# A Nanobody Interface with a 2EXR Domain-Containing Protein

Target, from Purpureocillium lilacinum: MATFERFPLLPLELRQRVWELTVEPRLVEVRFKLDHDENPDGKPKALHVTSSTPVPATLHTCREARTHGLSMYQRAFTIGAEPRYVWVNYEMDTISVGDTSLSLIDAEKLLIRRLRTERAGIGVFETHTQGDGMSASFMRIG

Starting nanobody (VHH): DVQLVESGGGLVQPGGSLRLSCAASESIFSLYNMAWYRQGPGEQRELVAVIFSDGDTEYADSVKGRFTISRDNAKNMVYLLMSNLRPEDTAVYYCNRPYELPWGQGTQVTVSS

A model of the two together, with the target as the first chain:
Amino acid sequence: MATFERFPLLPLELRQRVWELTVEPRLVEVRFKLDHDENPDGKPKALHVTSSTPVPATLHTCREARTHGLSMYQRAFTIGAEPRYVWVNYEMDTISVGDTSLSLIDAEKLLIRRLRTERAGIGVFETHTQGDGMSASFMRIG
Amino acid sequence: DVQLVESGGGLVQPGGSLRLSCAASESIFSLYNMAWYRQGPGEQRELVAVIFSDGDTEYADSVKGRFTISRDNAKNMVYLLMSNLRPEDTAVYYCNRPYELPWGQGTQVTVSS
């Protein structure tokens, strides 16, 4: 991103508009490092979430940008013995979980609008959920 | 739709304390960052404090050490404990879930001798 040296001189309303335009839909990778300790039922438990998706720039650019970013992104996927998080915009982002057990995202999947999953040997799929969570479309994309 | 109702404001002397409350109408409250904002006379609304879904918090520099944000997810409540209040803290205080909710009426805090 190029630096605009006169940006602090803009009226607040114009600066807020610039921050609004920096928010774009992302493909957010969500995976989990598993905790293998204390698994008596044989089901995997998360140690913490992992993601290769960069943190949105608005959260790191400056204090004013961070204030706007905090209004746009939520900390999610905080399950695990040593919890971490991934920043998501539930309305705009596509969340890619690969073949991760959906039980590891039970809470967040109630809010996710665009969920991408994989099934080895079958394909890559997306579920798009609308409005009240009662309407959904499902498609194979690869 | 989620509705947020602020309460707990009032008139208080400098150095005093107040606890603001924010009631949310929806059960998925715990998955969101929640925040308090304030707007003084003739000023722009500013972020005061945020509490994240994981319980971590951040504060504006002007209130660090004096204000504490907290949440009770079982009751869908967010609180702002304000201590050592100063006249410059006079404002209408708003609770909000980021970006996509309309602002409520807020709750007035007035710090005056």

The site combines a target helix carrying Arg63, Arg66 and Thr67, the stretch from Leu70 to Arg75, and nearby hydrophobic residues including Trp87 and Leu111. The nanobody's first binding loop, CDR1, lies against target Gln74 and Leu111. CDR2 gathers around target Arg75, and CDR3 meets target Ser71, Met72 and Glu91. Numbering runs sequentially along each chain and follows no antibody scheme.

All structures and binding outcomes here are computed, and none has been checked by experiment. Each variant changes the working design, the best nanobody so far.

## First contacts of the three loops

The first variant is Asp54→Glu/Pro98→Gln. Asp54 forms a salt bridge with target Arg75 and rests against Thr78, while Pro98 sits on target Ser71. Against the working design, the variant is at a large predicted disadvantage. It has no reliable modelled placement, so the loss cannot be traced to either change.

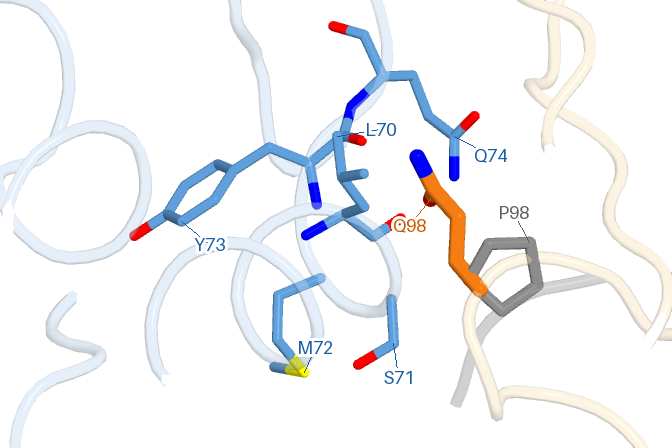
Pro98→Gln overlaid on the earlier pose near target Ser71 and Met72, with the old side chain gray, the new one orange and target residues blue. Dashes in these pictures mark polar contacts in a single prediction; a bond that most other predictions lack is treated as absent in the text.

Tyr99→Phe removes the hydroxyl from a ring that leans on target Met72. Its predicted effect is to reduce binding sharply. No dependable binding arrangement emerges, and the starting contacts do not explain why so small a change costs so much.

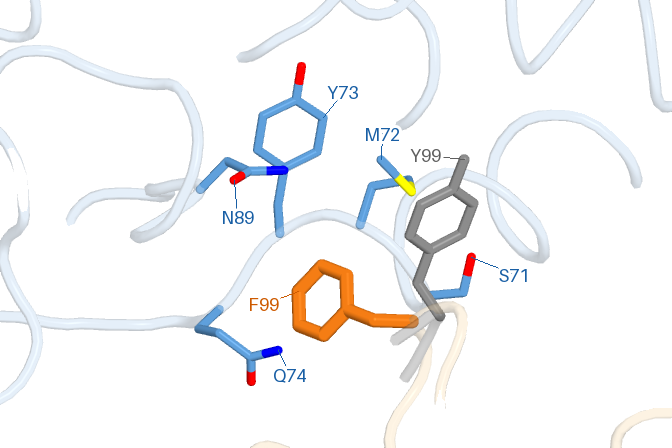
Tyr99→Phe overlaid on the earlier pose, beside target Met72, Gln74 and Asn89.

Asn33→Thr/Glu58→Asp alters two polar residues. Asn33 hydrogen-bonds to the backbone of target Tyr73 and, through its own backbone, to Gln74; Glu58 pairs with target Arg66. The variant shows much poorer predicted binding and cannot be placed with confidence. Each replacement has a shorter reach and may fall short of its partner, although their effects are not separated.

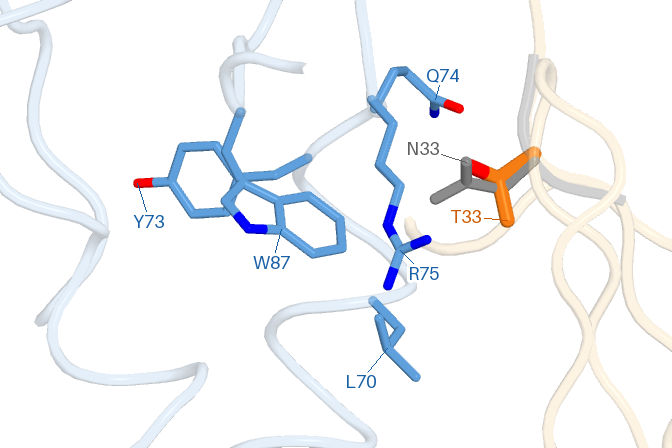
Asn33→Thr overlaid on the earlier pose, beside target Tyr73, Gln74 and Arg75.

In Ser53→Asp/Asp56→Tyr, both original residues hold target Arg75, the serine by its backbone and the aspartate by its charge. The predicted advantage lies heavily with the working design. The variant's position is uncertain, but chemistry suggests a reason: aspartate cannot donate a hydrogen bond as serine can, and tyrosine cannot form a salt bridge.

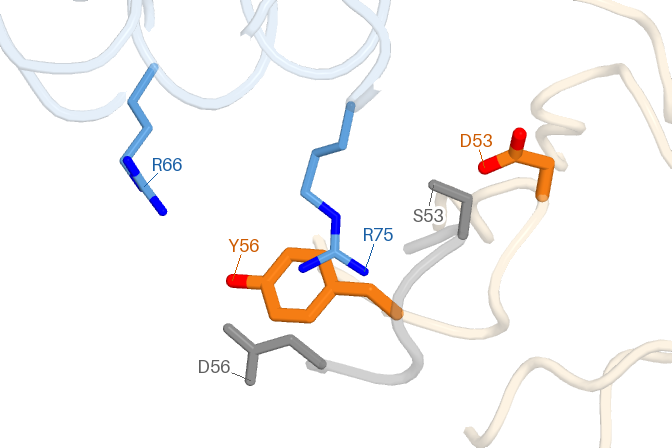
Ser53→Asp/Asp56→Tyr with target Arg66 and Arg75.

Leu31→Ile reshapes a side chain nestled against target Ala107 and Leu111. The effect is a steep fall in predicted binding, with no well-defined complex. Since both residues are hydrophobic, the branch next to isoleucine's backbone may be what suits this position poorly. The starting sequence remains the working design.

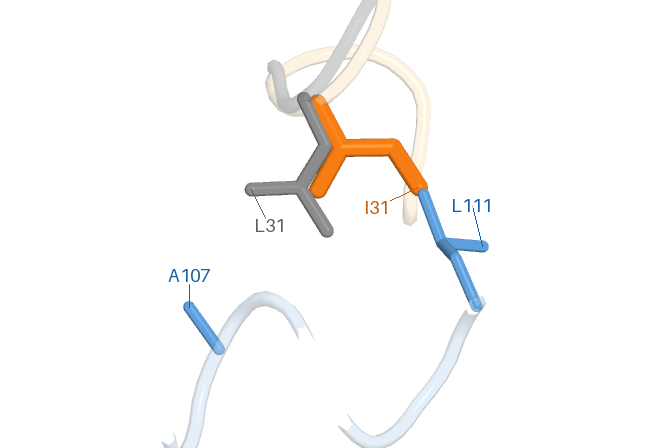
Leu31→Ile overlaid on the earlier pose, beside target Ala107 and Leu111.

## The acidic residues of CDR2 and the CDR3 loop

Asp54→Glu/Pro98→Gly returns to the aspartate beside target Arg75 and Thr78 and the proline on target Ser71. The variant shows better predicted binding and becomes the working design. Glu54 keeps the old contacts and also lies along Arg75. Gly98 only grazes Ser71, while binder Tyr99 gains contact with target Gln74. This variant differs from the first only at position 98, so glycine is preferred to glutamine there, perhaps because its small size and flexibility let CDR3 settle.

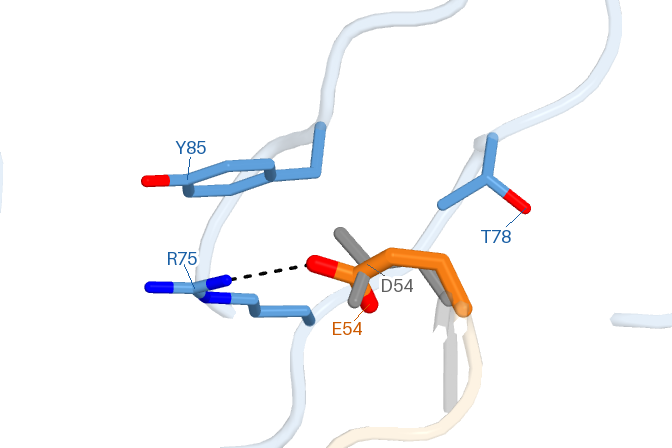
Asp54→Glu with target Arg75, Thr78 and Tyr85.

Glu54→Asp/Glu100→Tyr restores the shorter partner for target Arg75 and replaces a glutamate that now has no stable target contact. The predicted advantage goes to the variant, and both changes are carried forward. Asp54 retains the salt bridge, and Tyr100 meets target Met72. Binder Asn33 trades a hydrogen bond to target Gln74 for one to the Leu70 backbone. Exchanging an idle charge for a packing ring plausibly helps, though that change is not tested alone.

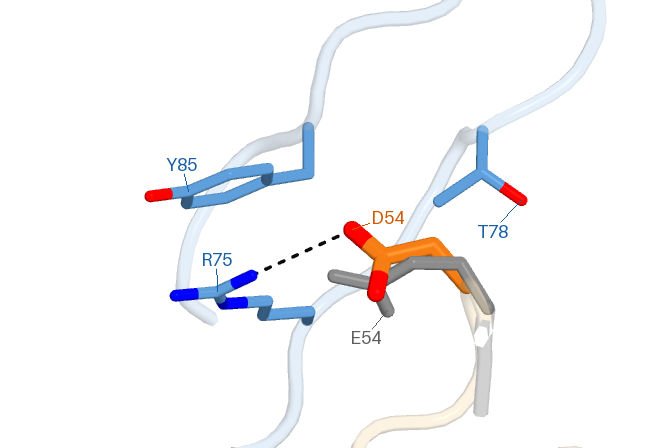
Glu54→Asp with target Arg75, Thr78 and Tyr85.

Asp56→Leu/Glu58→Ser replaces the salt-bridge partners of target Arg75 and Arg66, respectively. Together the changes greatly reduce predicted binding, leaving no trustworthy placement. The likely cause is that neutral side chains cannot complement this positively charged surface.

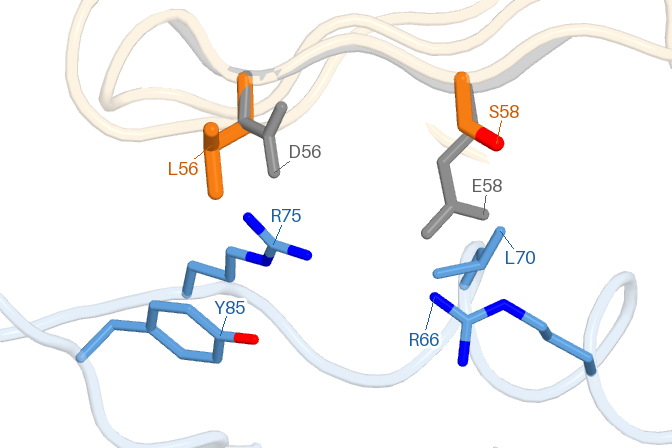
Asp56→Leu/Glu58→Ser overlaid on the earlier pose, beside target Arg66 and Arg75.

## Along the target backbone, Leu70 to Arg75

Tyr99→Asp changes a residue that now touches target Met72, Gln74 and Asn89, hydrogen-bonds to the Tyr90 backbone, and pairs backbone to backbone with Ser71. The variant shows poorer predicted binding. Asp99 keeps the Ser71 bond but loses the ring's contacts and brings a negative charge near target Glu91, which probably repels it.

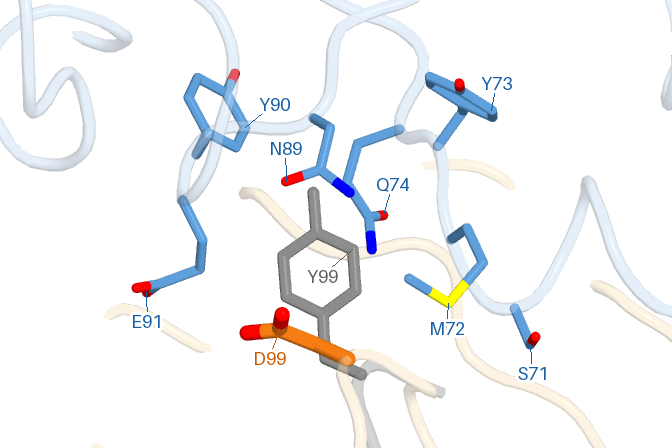
Tyr99→Asp with target Ser71, Met72, Tyr90 and Glu91.

Asn33→Trp replaces a small amide at a position hydrogen-bonded to target Gln74 and the backbones of Leu70 and Tyr73. The prediction strongly favors the working design. The variant finds no convincing fit, probably because a bulky indole cannot reproduce that close polar network.

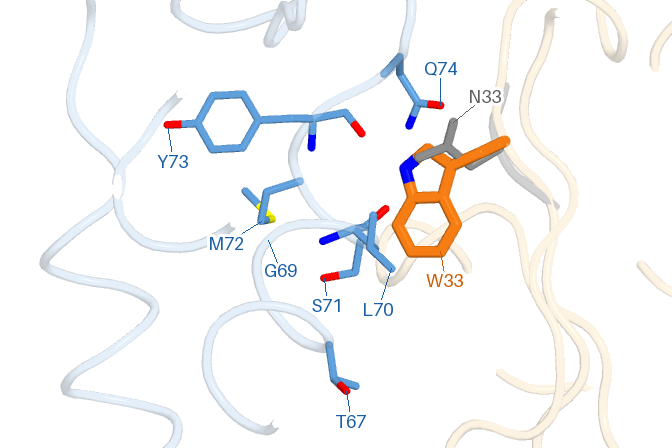
Asn33→Trp overlaid on the earlier pose, beside target Leu70, Tyr73 and Gln74.

Tyr99→Val puts a compact hydrophobic residue in place of the ring that spans target Met72, Gln74 and Asn89 and bonds to Tyr90. The change improves predicted binding and enters the working design. Val99 keeps the backbone bond to target Ser71 and fits against Ser71 and Met72. Binder Arg97 gains a backbone hydrogen bond to target Gln74, binder Tyr100 leaves Met72 to bond with target Asn89, and binder Asn33 switches from the backbone of target Leu70 to that of Arg75.

Valine may give its neighbors room without introducing aspartate's charge. The tyrosine hydroxyl is evidently dispensable here; phenylalanine retained the ring's bulk and was tried in a different loop, with Pro98 and Glu100 still present.

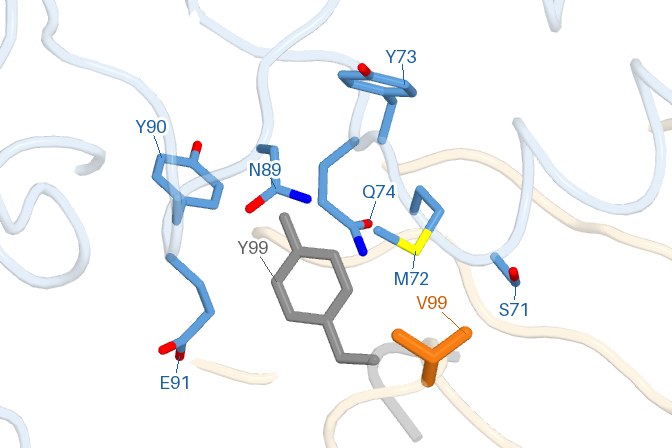
Tyr99→Val with target Ser71, Met72, Gln74 and Asn89.

Asp54→Thr/Gly98→Glu changes an acid paired with target Arg75 and the glycine that skims target Ser71. The variant shows far poorer predicted binding and has no secure placement. Threonine cannot supply the charge, and glutamate may crowd CDR3, as glutamine may have done. Either could account for the result.

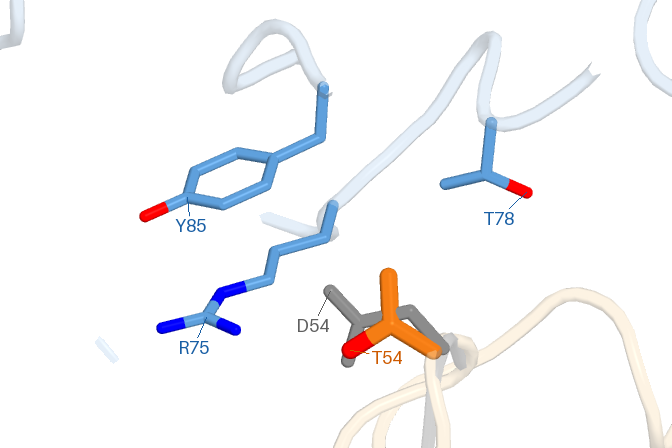
Asp54→Thr overlaid on the earlier pose, beside target Arg75 and Thr78.

In Ser53→Gly/Arg97→Asn, the original serine bonds to the backbone of target Arg75, and the arginine's backbone bonds to target Gln74. The working design holds the predicted advantage. Gly53 makes no lasting contact, Asn97 only brushes the target, and binder Val99 loses its hold on target Ser71. New contacts, including binder Tyr37 with Ser71, apparently do not repay the lost hydrogen bonds.

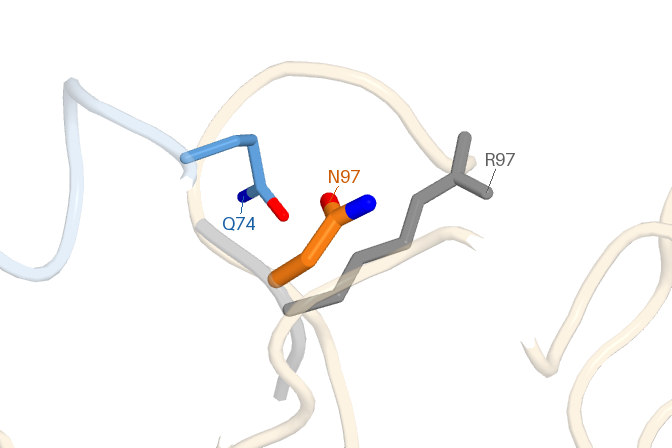
Arg97→Asn with target Gln74.

Asn33→Gly/Asp54→Tyr replaces the amide bonded to the backbones of target Tyr73 and Arg75, along with an acid paired with Arg75. The effect is a large reduction in predicted binding. Gly33 keeps only its backbone bond to target Gln74, Tyr54 rests on target Thr78, and binder Ser53 also releases Arg75. The loss probably reflects this broad unravelling of polar contacts.

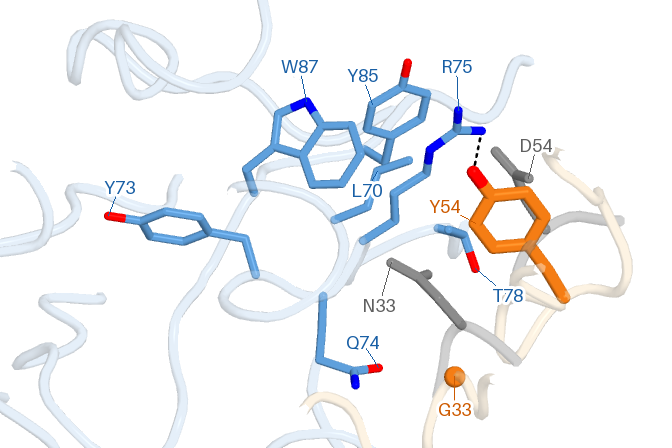
Asn33→Gly/Asp54→Tyr with target Tyr73, Gln74, Arg75 and Thr78.

## CDR2 against target Leu70, Arg75 and Trp87

Val50→Ile lengthens a side chain that scarcely reaches target Leu70. The variant shows essentially unchanged predicted binding, so valine stays. Ile50 does make fuller contact with Leu70, which suggests that extra packing here adds little.

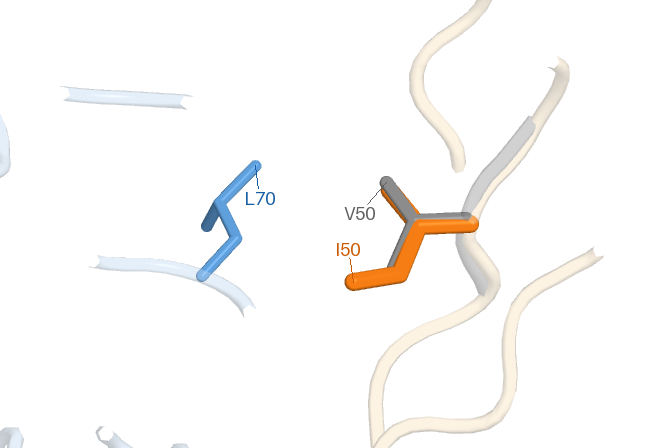
Val50→Ile with target Leu70.

Asp54→Ala/Asp56→Gly replaces the aspartates that pair with target Arg75. The predicted advantage goes to the working design by a wide margin. Ala54 touches target Thr78, Gly56 has no persistent partner, and binder Asn33 loses its bonds to the target backbone. Although packing increases elsewhere, it seems unable to substitute for charge pairing at Arg75.

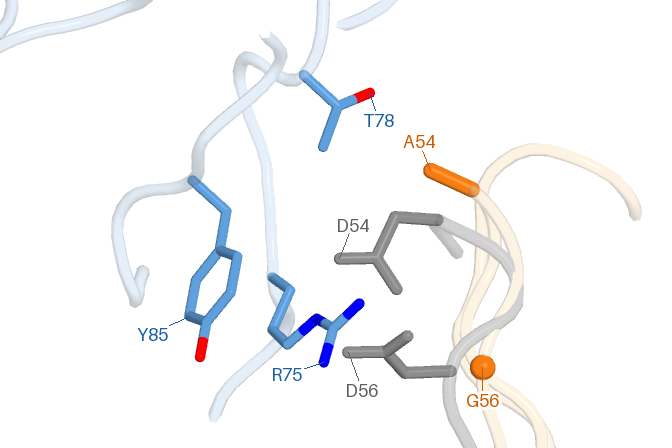
Asp54→Ala/Asp56→Gly with target Arg75, Thr78 and Tyr85.

Phe52→Trp enlarges the ring seated among target Leu70, Arg75 and Trp87. The change reduces predicted binding severely. Trp52 touches the same residues, but binder Asn33 loses its bond to the Arg75 backbone, and binder Val99 no longer presses against target Ser71. The larger ring may displace neighboring loops, though these modest shifts only partly explain so large a loss.

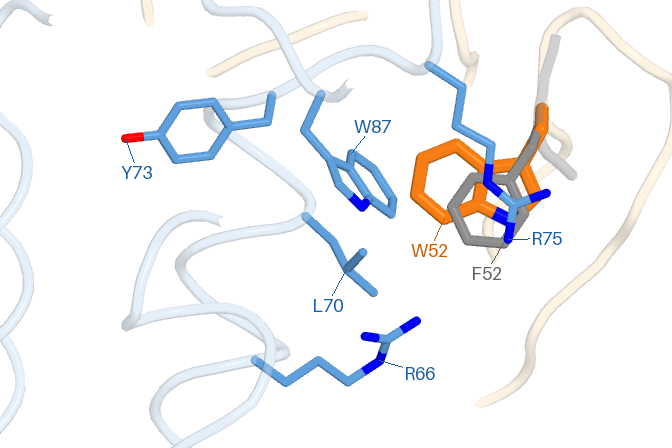
Phe52→Trp with target Leu70, Arg75 and Trp87.

## The whole interface

The best design overall carries Pro98→Gly/Tyr99→Val/Glu100→Tyr, with position 54 back at aspartate. It is predicted to bind far better than the starting nanobody.

Final sequence: DVQLVESGGGLVQPGGSLRLSCAASESIFSLYNMAWYRQGPGEQRELVAVIFSDGDTEYADSVKGRFTISRDNAKNMVYLLMSNLRPEDTAVYYCNRGVYLPWGQGTQVTVSS

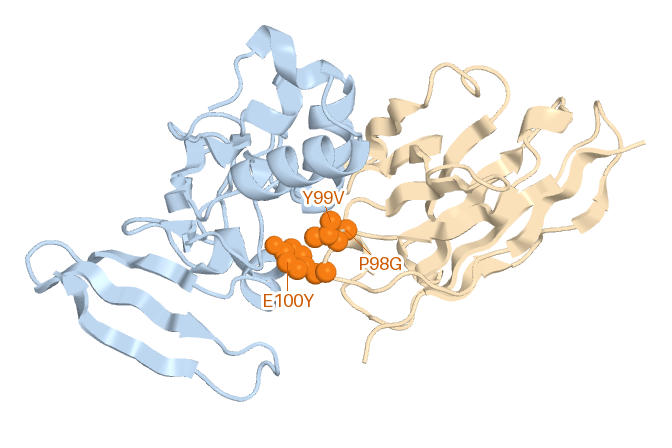
The final complex, with the target pale blue, the binder pale orange and side chains that differ from the start as orange spheres.

The predictions favor a binder that meets the target's arginines with acids: Asp54 and Asp56 at target Arg75, and Glu58 at target Arg66. Glutamate also serves at position 54. Small polar side chains, binder Asn33 and Ser53, secure the target backbone, while binder Leu31 and Phe52 supply hydrophobic shapes that even close relatives fail to match. In CDR3, the favored combination is glycine at 98, a compact hydrophobic residue at 99 against target Ser71 and Met72, and tyrosine at 100 beside target Asn89.

The predictions argue against isoleucine at binder position 31, tryptophan at 33 or 52, and a negative charge at 99 near target Glu91, as well as phenylalanine at 99 in the starting loop. On the less direct evidence of paired changes, they also discourage long side chains at 98, replacing Ser53, and removing the acids of CDR2.